The starting design is an 83-residue helical minibinder that lies against a phage tail terminator-like protein from Pseudovibrio. The structures here are predicted, and every outcome is inferred from them rather than measured.

Target, possibly a single domain of the protein: MSENSIYMALGEHLQTLTLPPIIEGIVWAGYPTGAQPENYLYVQMLPNNPVTNSVGGTGGQLRGLWQVDVVLLRAPDKGPYEAREVAEAIRRHYSGQKLYRDGRQIIIPSIPTIAPPLIEGAYITVPVTIEYQSPIYEA

Starting design: SELMERIRKVFEKAKKQYPDEEFVRNAEEYYRMVEEVAGNLTSETLSEVFLKFSEKHGFREYLPIYLEVKKAYDEYMAELRRQ

Computed backbone of the complex, before any changes:
Amino acid sequence: MSENSIYMALGEHLQTLTLPPIIEGIVWAGYPTGAQPENYLYVQMLPNNPVTNSVGGTGGQLRGLWQVDVVLLRAPDKGPYEAREVAEAIRRHYSGQKLYRDGRQIIIPSIPTIAPPLIEGAYITVPVTIEYQSPIYEA
Amino acid sequence: SELMERIRKVFEKAKKQYPDEEFVRNAEEYYRMVEEVAGNLTSETLSEVFLKFSEKHGFREYLPIYLEVKKAYDEYMAELRRQ
Repeated sequence: MSENSIYMALGEHLQTLTLPPIIEGIVWAGYPTGAQPENYLYVQMLPNNPVTNSVGGTGGQLRGLWQVDVVLLRAPDKGPYEAREVAEAIRRHYSGQKLYRDGRQIIIPSIPTIAPPLIEGAYITVPVTIEYQSPIYEA
Repeated sequence: SELMERIRKVFEKAKKQYPDEEFVRNAEEYYRMVEEVAGNLTSETLSEVFLKFSEKHGFREYLPIYLEVKKAYDEYMAELRRQ
């Protein structure tokens, strides 16, 4: 199991969410895009140091953060409430999930965290932070 | 097939959204690799094709194409189960 396989699994799961109508698309961090939507999800995977279960490093756990930022262009009808409603839909979609890829499990062990809104210029951002773990089984 | 037509539309949309010459050329290569397995489209074969393509070209702007292709596949298979 690689971090790229974990990315694919978590990304595939996001694609199963029926996006609230206010969200026009998904921007995957680190990938160039053409025209960027006004209202979007900004997605990144932040791997952490693996956990090693045995001397010699043959088992353990891959782990990290799957961060989905709700990004809205502010307007009288698009503010913190609307952003938080989208963030809550994302939290519900990942809470308690167990995903499988290549015979390995990807676990969401905690309730995802919704951070306070960040306002920068014309945009409001509400980060949703989703912890993930994927065991590495010994051969 | 209807599934391959849905997949073709994913690739056409991606090439329209990012009409860079190198991206378009590589996306066309990726599509041809999917066509090679058109007789046996599964979650596993779609994943394997993308991973093989990505070994040569990296994950760069192509991961979003894979995710949309997989979504089209899952939606198509869900429709078949309802029929």

The binder's third and fourth helices do most of the touching. Its F50, L51, F59 and Y66 gather around M8 on a target helix, while its L67 lies against target G11, E12 and W28. Binder S47 and Y66 hydrogen-bond to target R101, and binder Y18 and E61 rest on P32 in a target loop. Each mutant is made from the best design so far, the incumbent, and compared with it. Substituted positions are always the binder's.

The first mutant is E to W at position 61, the loop glutamate resting on target P32. This variant is thought to leave the binder about as able to bind the target, and it is not kept. The tryptophan only grazes target Y31 and P32, and binder K70 loses its salt bridge to target E12. The large ring apparently finds little to cover.

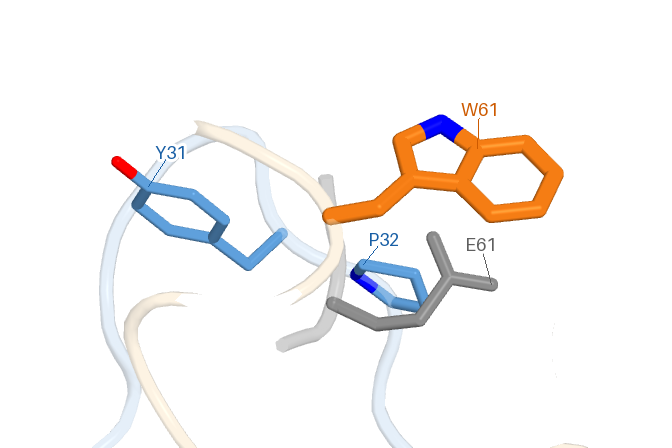
E to W at position 61 near target Y31 and P32, with the old side chain gray, the new one orange and target residues blue. Each close-up shows one of several predicted models, with close polar atoms joined by dashes; the text goes by what most predictions agree on, which may be fewer bonds.

Next, A to I at position 14 comes with E to K at position 61. The alanine, in helix 1, has no steady target contact, and the glutamate touches target P32. The predicted hold on the target is tighter, and this mutant becomes the incumbent. I14 brushes target Y31, K61 stays on P32, and binder Y18 and F23 gain contacts along the same target loop. That wider aromatic packing may explain the gain, though neither substitution can be credited alone.

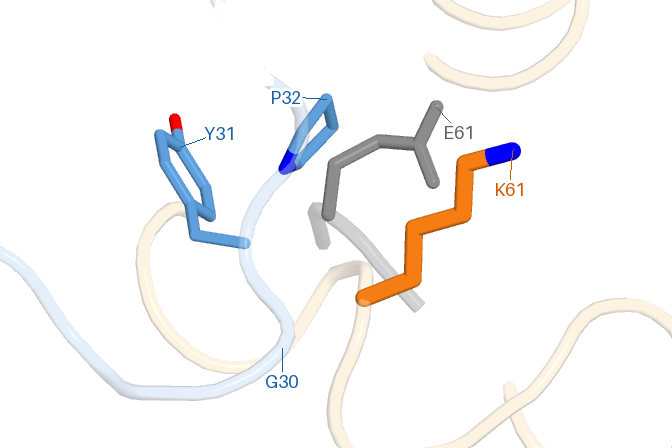
E to K at position 61, with target G30, Y31 and P32.

Q to R at position 17 is paired with R to M at position 60. The helix 1 glutamine skims target G34 and A35, and the loop arginine skims target Y7, A29 and G30. The pair seems to enhance predicted affinity, and both are carried forward. R17 makes the same faint contacts as before, while M60 settles against target Y7. A flexible nonpolar side chain plausibly suits that ring, although its contribution is not isolated.

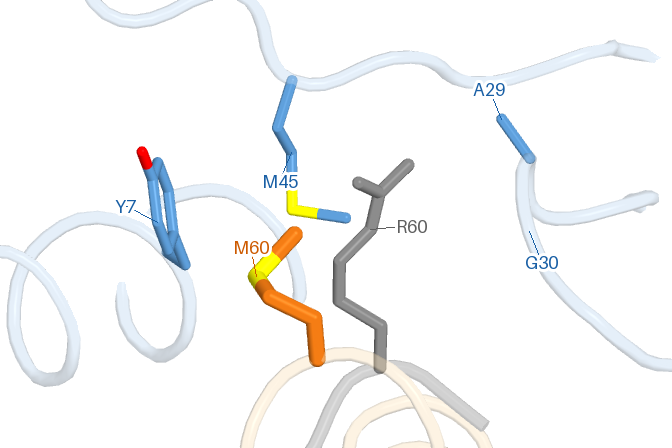
R to M at position 60, with target Y7, A29, G30 and M45.

In helix 4, L to V at position 67 accompanies K to E at position 70. The leucine covers target G11, E12 and W28, and the lysine just reaches E12. This variant is predicted to be far less able to bind and is dropped. The binder sits differently, with neither new residue in steady contact. Shortening the leucine may remove needed packing, and the glutamate may be repelled by target E12.

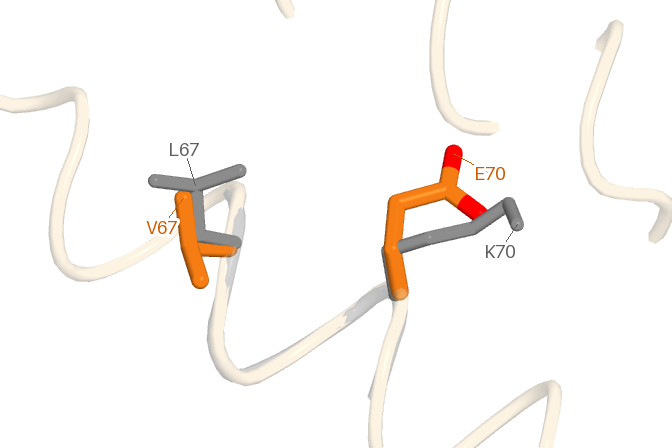
L to V at position 67 and K to E at position 70, with the old binder laid onto the new pose.

Another mutant combines E to R at position 68 with K to P at position 70. The glutamate lightly touches target Q15 and W28, as the lysine does target E12. The computed hold is far looser, so the incumbent stays. No reliable placement on the target emerges. Proline lacks the backbone NH that a helix needs and may distort helix 4, but the charge reversal could also contribute.

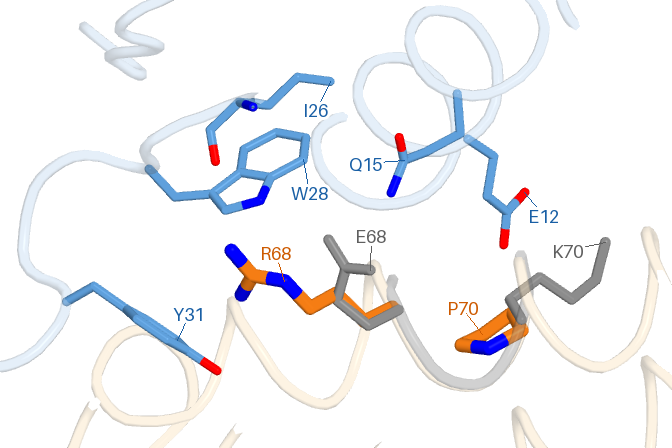
E to R at position 68 and K to P at position 70, laid onto the earlier pose beside target E12, Q15, I26, W28 and Y31.

L to F at position 63 replaces a helix 4 leucine in glancing contact with target Y7 and M8. The substitution seems to diminish predicted affinity greatly and is discarded. The binder's position becomes uncertain, so contacts offer no explanation. The rigid ring may need more room than this spot allows.

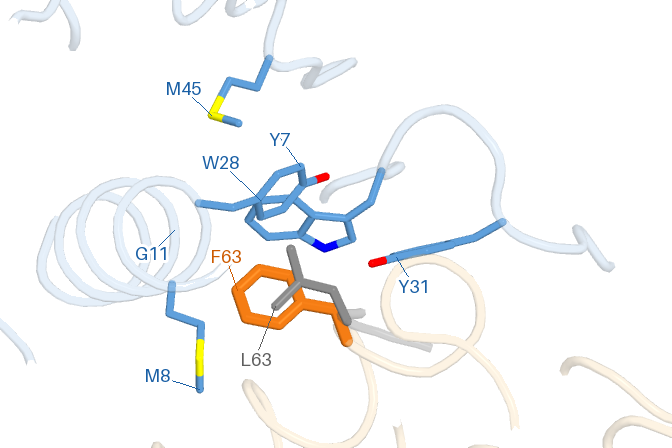
L to F at position 63, with target Y7, M8, G11, W28, Y31 and M45.

P to L at position 64 changes a helix 4 proline lying against target W28 and Y31. The variant is expected to bind about as well, and the incumbent stands. Leucine covers the same rings. The backbone of binder M60 gains a hydrogen bond to target Y31, while binder Y18 and F23 lose their packing on that tyrosine, so gains and losses may cancel.

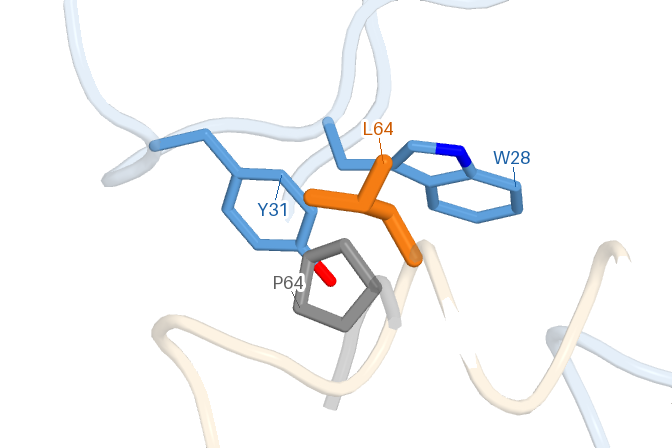
P to L at position 64, with target W28 and Y31.

S to E at position 47 replaces the helix 3 serine that hydrogen-bonds to target R101. The modelled hold is much looser, and serine stays. The mutant finds no dependable binding position. Although glutamate could in principle pair with arginine, it may be too long for this spot or bring its charge too near target E12.

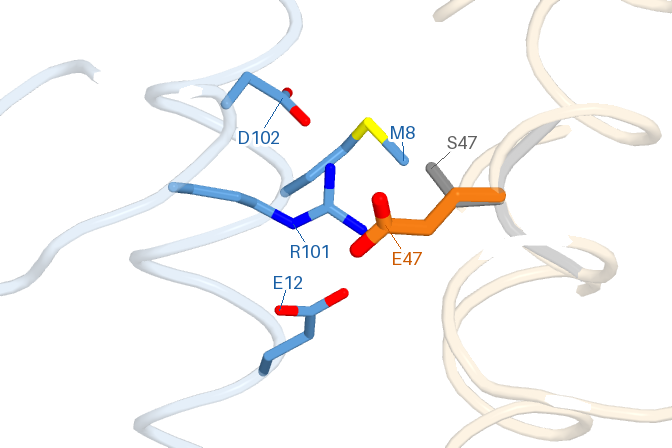
S to E at position 47, laid onto the earlier pose beside target M8, E12, R101 and D102.

P to G at position 64 removes the ring that rests on target W28 and Y31. This seems to enhance predicted affinity greatly, and the mutant becomes the incumbent. The glycine backbone hydrogen-bonds to target Y31. Farther off, binder R17 now lies on target A35 and makes a backbone-to-backbone hydrogen bond with it, and binder D20 meets target P32. Glycine has a free NH and no side chain, which probably lets the target loop settle more closely against the binder.

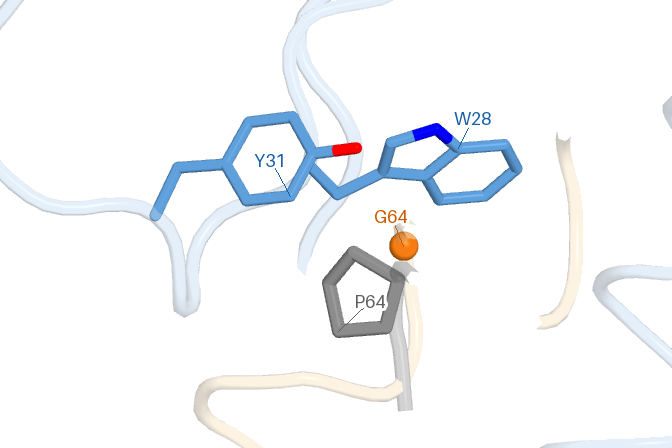
P to G at position 64, with target W28 and Y31.

L to V at position 67 now appears alone. The leucine contacts target G11, E12 and W28, and its backbone hydrogen-bonds to target Q15. The variant is predicted to be less able to bind and is not kept. Valine touches G11, Q15 and W28 but misses E12. Binder L63 gains contact with target Y7, while binder E68 loses its hydrogen bond to W28. The shorter, beta-branched side chain probably fills the site less well, and it is also less suited to a helix.

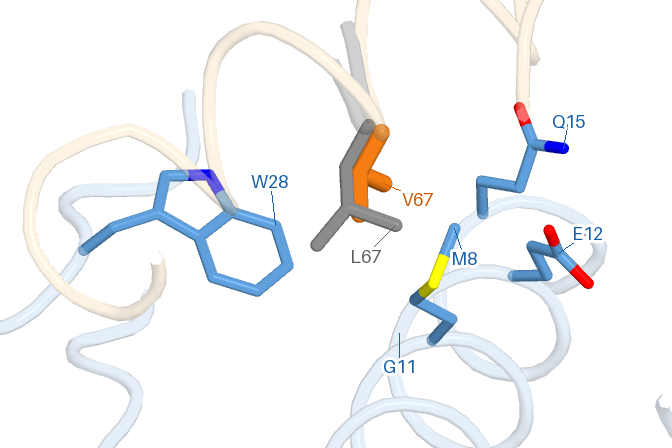
L to V at position 67, with target M8, G11, E12, Q15 and W28.

F to W at position 50 comes with E to Q at position 68. The helix 3 phenylalanine sits on target M8, and the glutamate hydrogen-bonds to target Q15 and W28. The predicted hold is looser, so both are left behind. W50 still meets M8, but Q68 bonds to target Y31 instead, and binder I65 also packs there. Losing the glutamate's bonds is a plausible cause, though the bulkier ring cannot be ruled out.

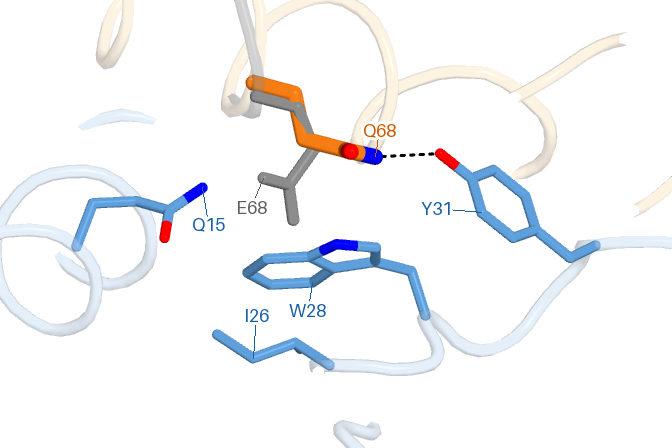
E to Q at position 68, with target Q15, I26, W28 and Y31.

K to L at position 61 exchanges a lysine that only skims target G30 and Y31. The substitution seems to leave computed affinity intact, and the incumbent is unchanged. Leucine skims the same residues, and binder L63 gains contact with target Y7. Position 61 is probably too peripheral for a nonpolar side chain to bury much surface.

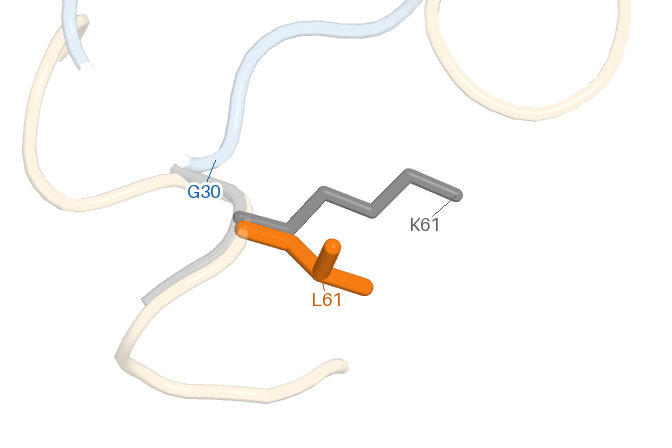
K to L at position 61, with target G30.

I to L at position 65 joins L to K at position 67. The isoleucine's backbone hydrogen-bonds to target Y31, and the leucine occupies the patch at target G11, E12 and W28. This variant is expected to be far less able to bind and is set aside. It cannot be placed on the target with confidence. Burying a charge where leucine sat is a likely cost, although the two substitutions are not separated.

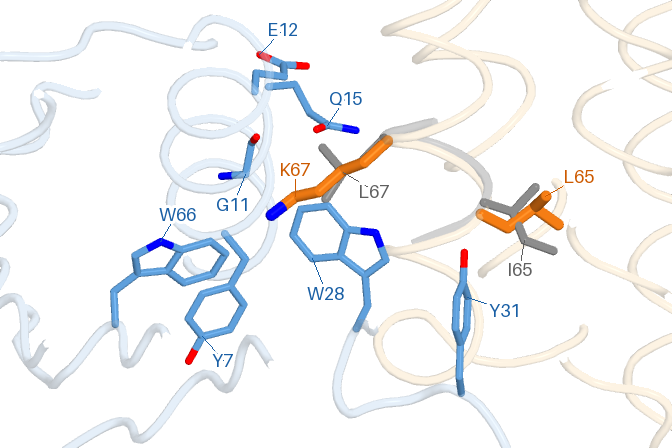
I to L at position 65 and L to K at position 67, laid onto the earlier pose near target G11, E12, Q15, W28 and Y31.

M to V at position 60 is combined with G to P at position 64. The methionine lies on target Y7 and M45, and the glycine backbone bonds to target Y31. The modelled hold is far looser, and the incumbent remains. V60 touches target G30 instead. P64 packs against W28 and Y31 without the hydrogen bond, and despite new contacts elsewhere, binder R17 and D20 let go of target A35 and P32. This undoes the arrangement that came with glycine, suggesting that proline accounts for at least part of the loss.

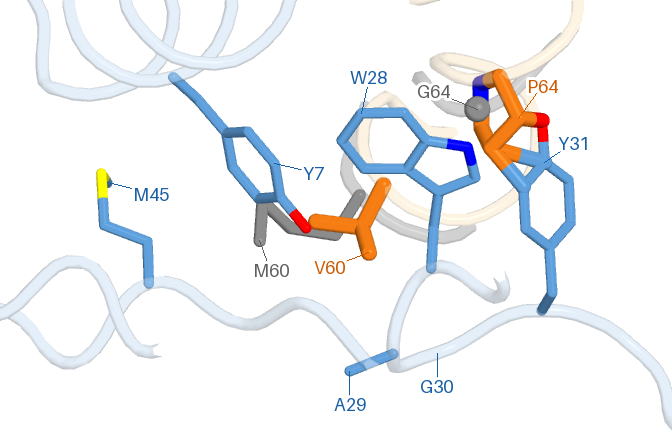
M to V at position 60 and G to P at position 64, with target Y7, W28, A29, G30, Y31 and M45.

F to L at position 59 comes with G to M at position 64. The loop phenylalanine spans target N4, Y7 and M8, while the glycine bonds to target Y31. Together the substitutions seem to diminish predicted affinity sharply, and neither is kept. L59 no longer reaches M8, and M64 lies on target W28 without the Y31 bond. Binder R17, Y18 and D20 lose packing along the target loop, though other contacts form. Both reduced cover of M8 and added bulk at position 64 may matter.

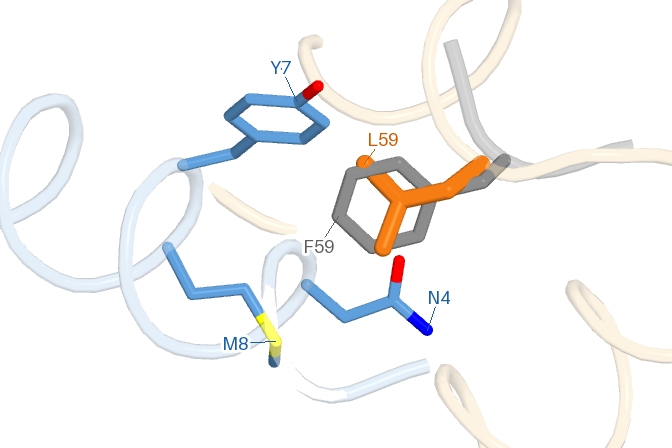
F to L at position 59, with target N4, Y7 and M8.

Y to R at position 66 replaces a helix 4 tyrosine that rests on target M8 and E12 and hydrogen-bonds to target E12 and R101. The variant is predicted to be much less able to bind and is dropped. Arginine forms a salt bridge with E12 but puts its positive charge near R101. Binder S47 loses its bond to R101, and binder L51 comes off M8. The salt bridge apparently cannot make up for the repulsion and the missing ring.

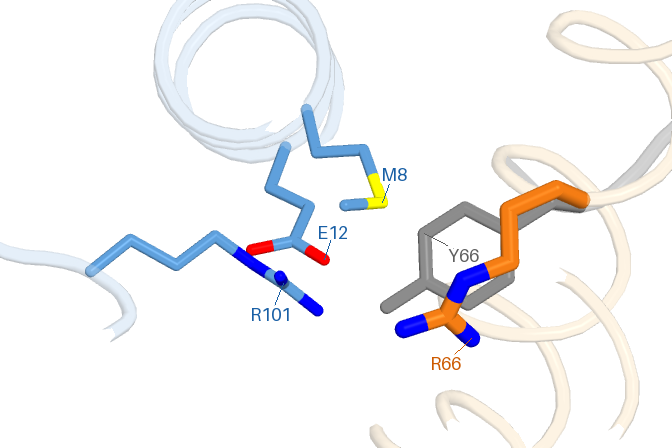
Y to R at position 66, with target M8, E12 and R101.

L to F at position 51 accompanies M to L at position 60. The helix 3 leucine touches target M8, and the methionine touches target Y7 and M45. The computed hold is neither clearly tighter nor looser, so the incumbent stays. F51 keeps M8, and L60 keeps Y7 but not M45. Both sites appear to tolerate these nonpolar alternatives, unless opposing effects cancel.

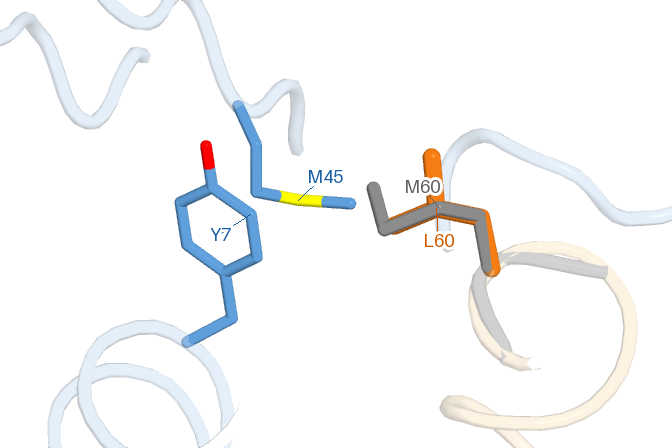
M to L at position 60, with target Y7 and M45.

K to Q at position 61 takes the charge off the residue brushing target G30 and Y31. This seems to leave predicted affinity intact, and lysine is retained. Glutamine makes the same faint contacts, suggesting that charge matters little here.

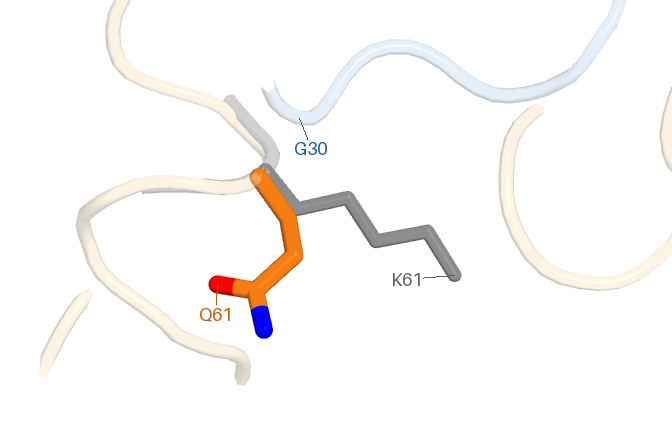
K to Q at position 61, with target G30.

The best design overall carries A to I at position 14, Q to R at 17, R to M at 60, E to K at 61 and P to G at 64. It is predicted to bind far better than the starting design, and its interface is modelled with confidence.

Final design: SELMERIRKVFEKIKKRYPDEEFVRNAEEYYRMVEEVAGNLTSETLSEVFLKFSEKHGFMKYLGIYLEVKKAYDEYMAELRRQ

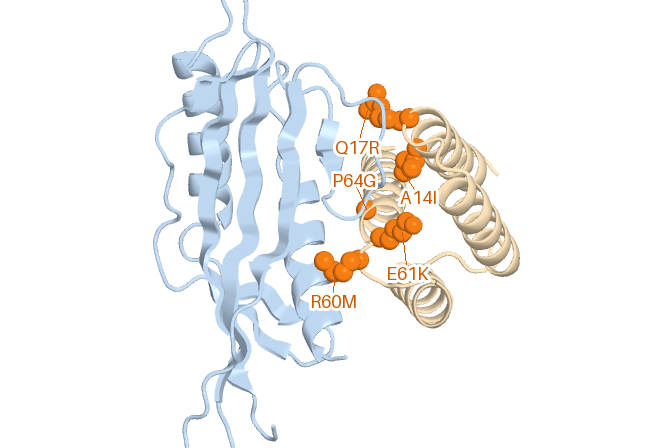
The final complex, with the target pale blue, the binder pale orange and side chains that differ from the start as orange spheres.

Against this target, the predictions favor nonpolar cover over the helix bearing Y7 and M8, supplied by binder F50, L51, F59 and M60, with leucine at position 67 reaching target G11, E12 and W28. Phenylalanine at 51 and leucine at 60 are tolerated together. Around this patch they favor well-placed polar groups: a small serine at 47 for target R101, tyrosine at 66 bridging target E12 and R101, and probably glutamate at 68 for target Q15 and W28.

Along the target loop from Y31 to A35, the clearest preference is for glycine at binder position 64, which offers its backbone to Y31 while binder R17, Y18, D20 and F23 line the loop. Position 61 accepts varied side chains. The predictions disfavor a return to bulk at 64, phenylalanine at 63, glutamate at 47, arginine at 66 and valine at 67. Lysine at 67 and proline at 70 also look best avoided, though each appears only alongside another substitution.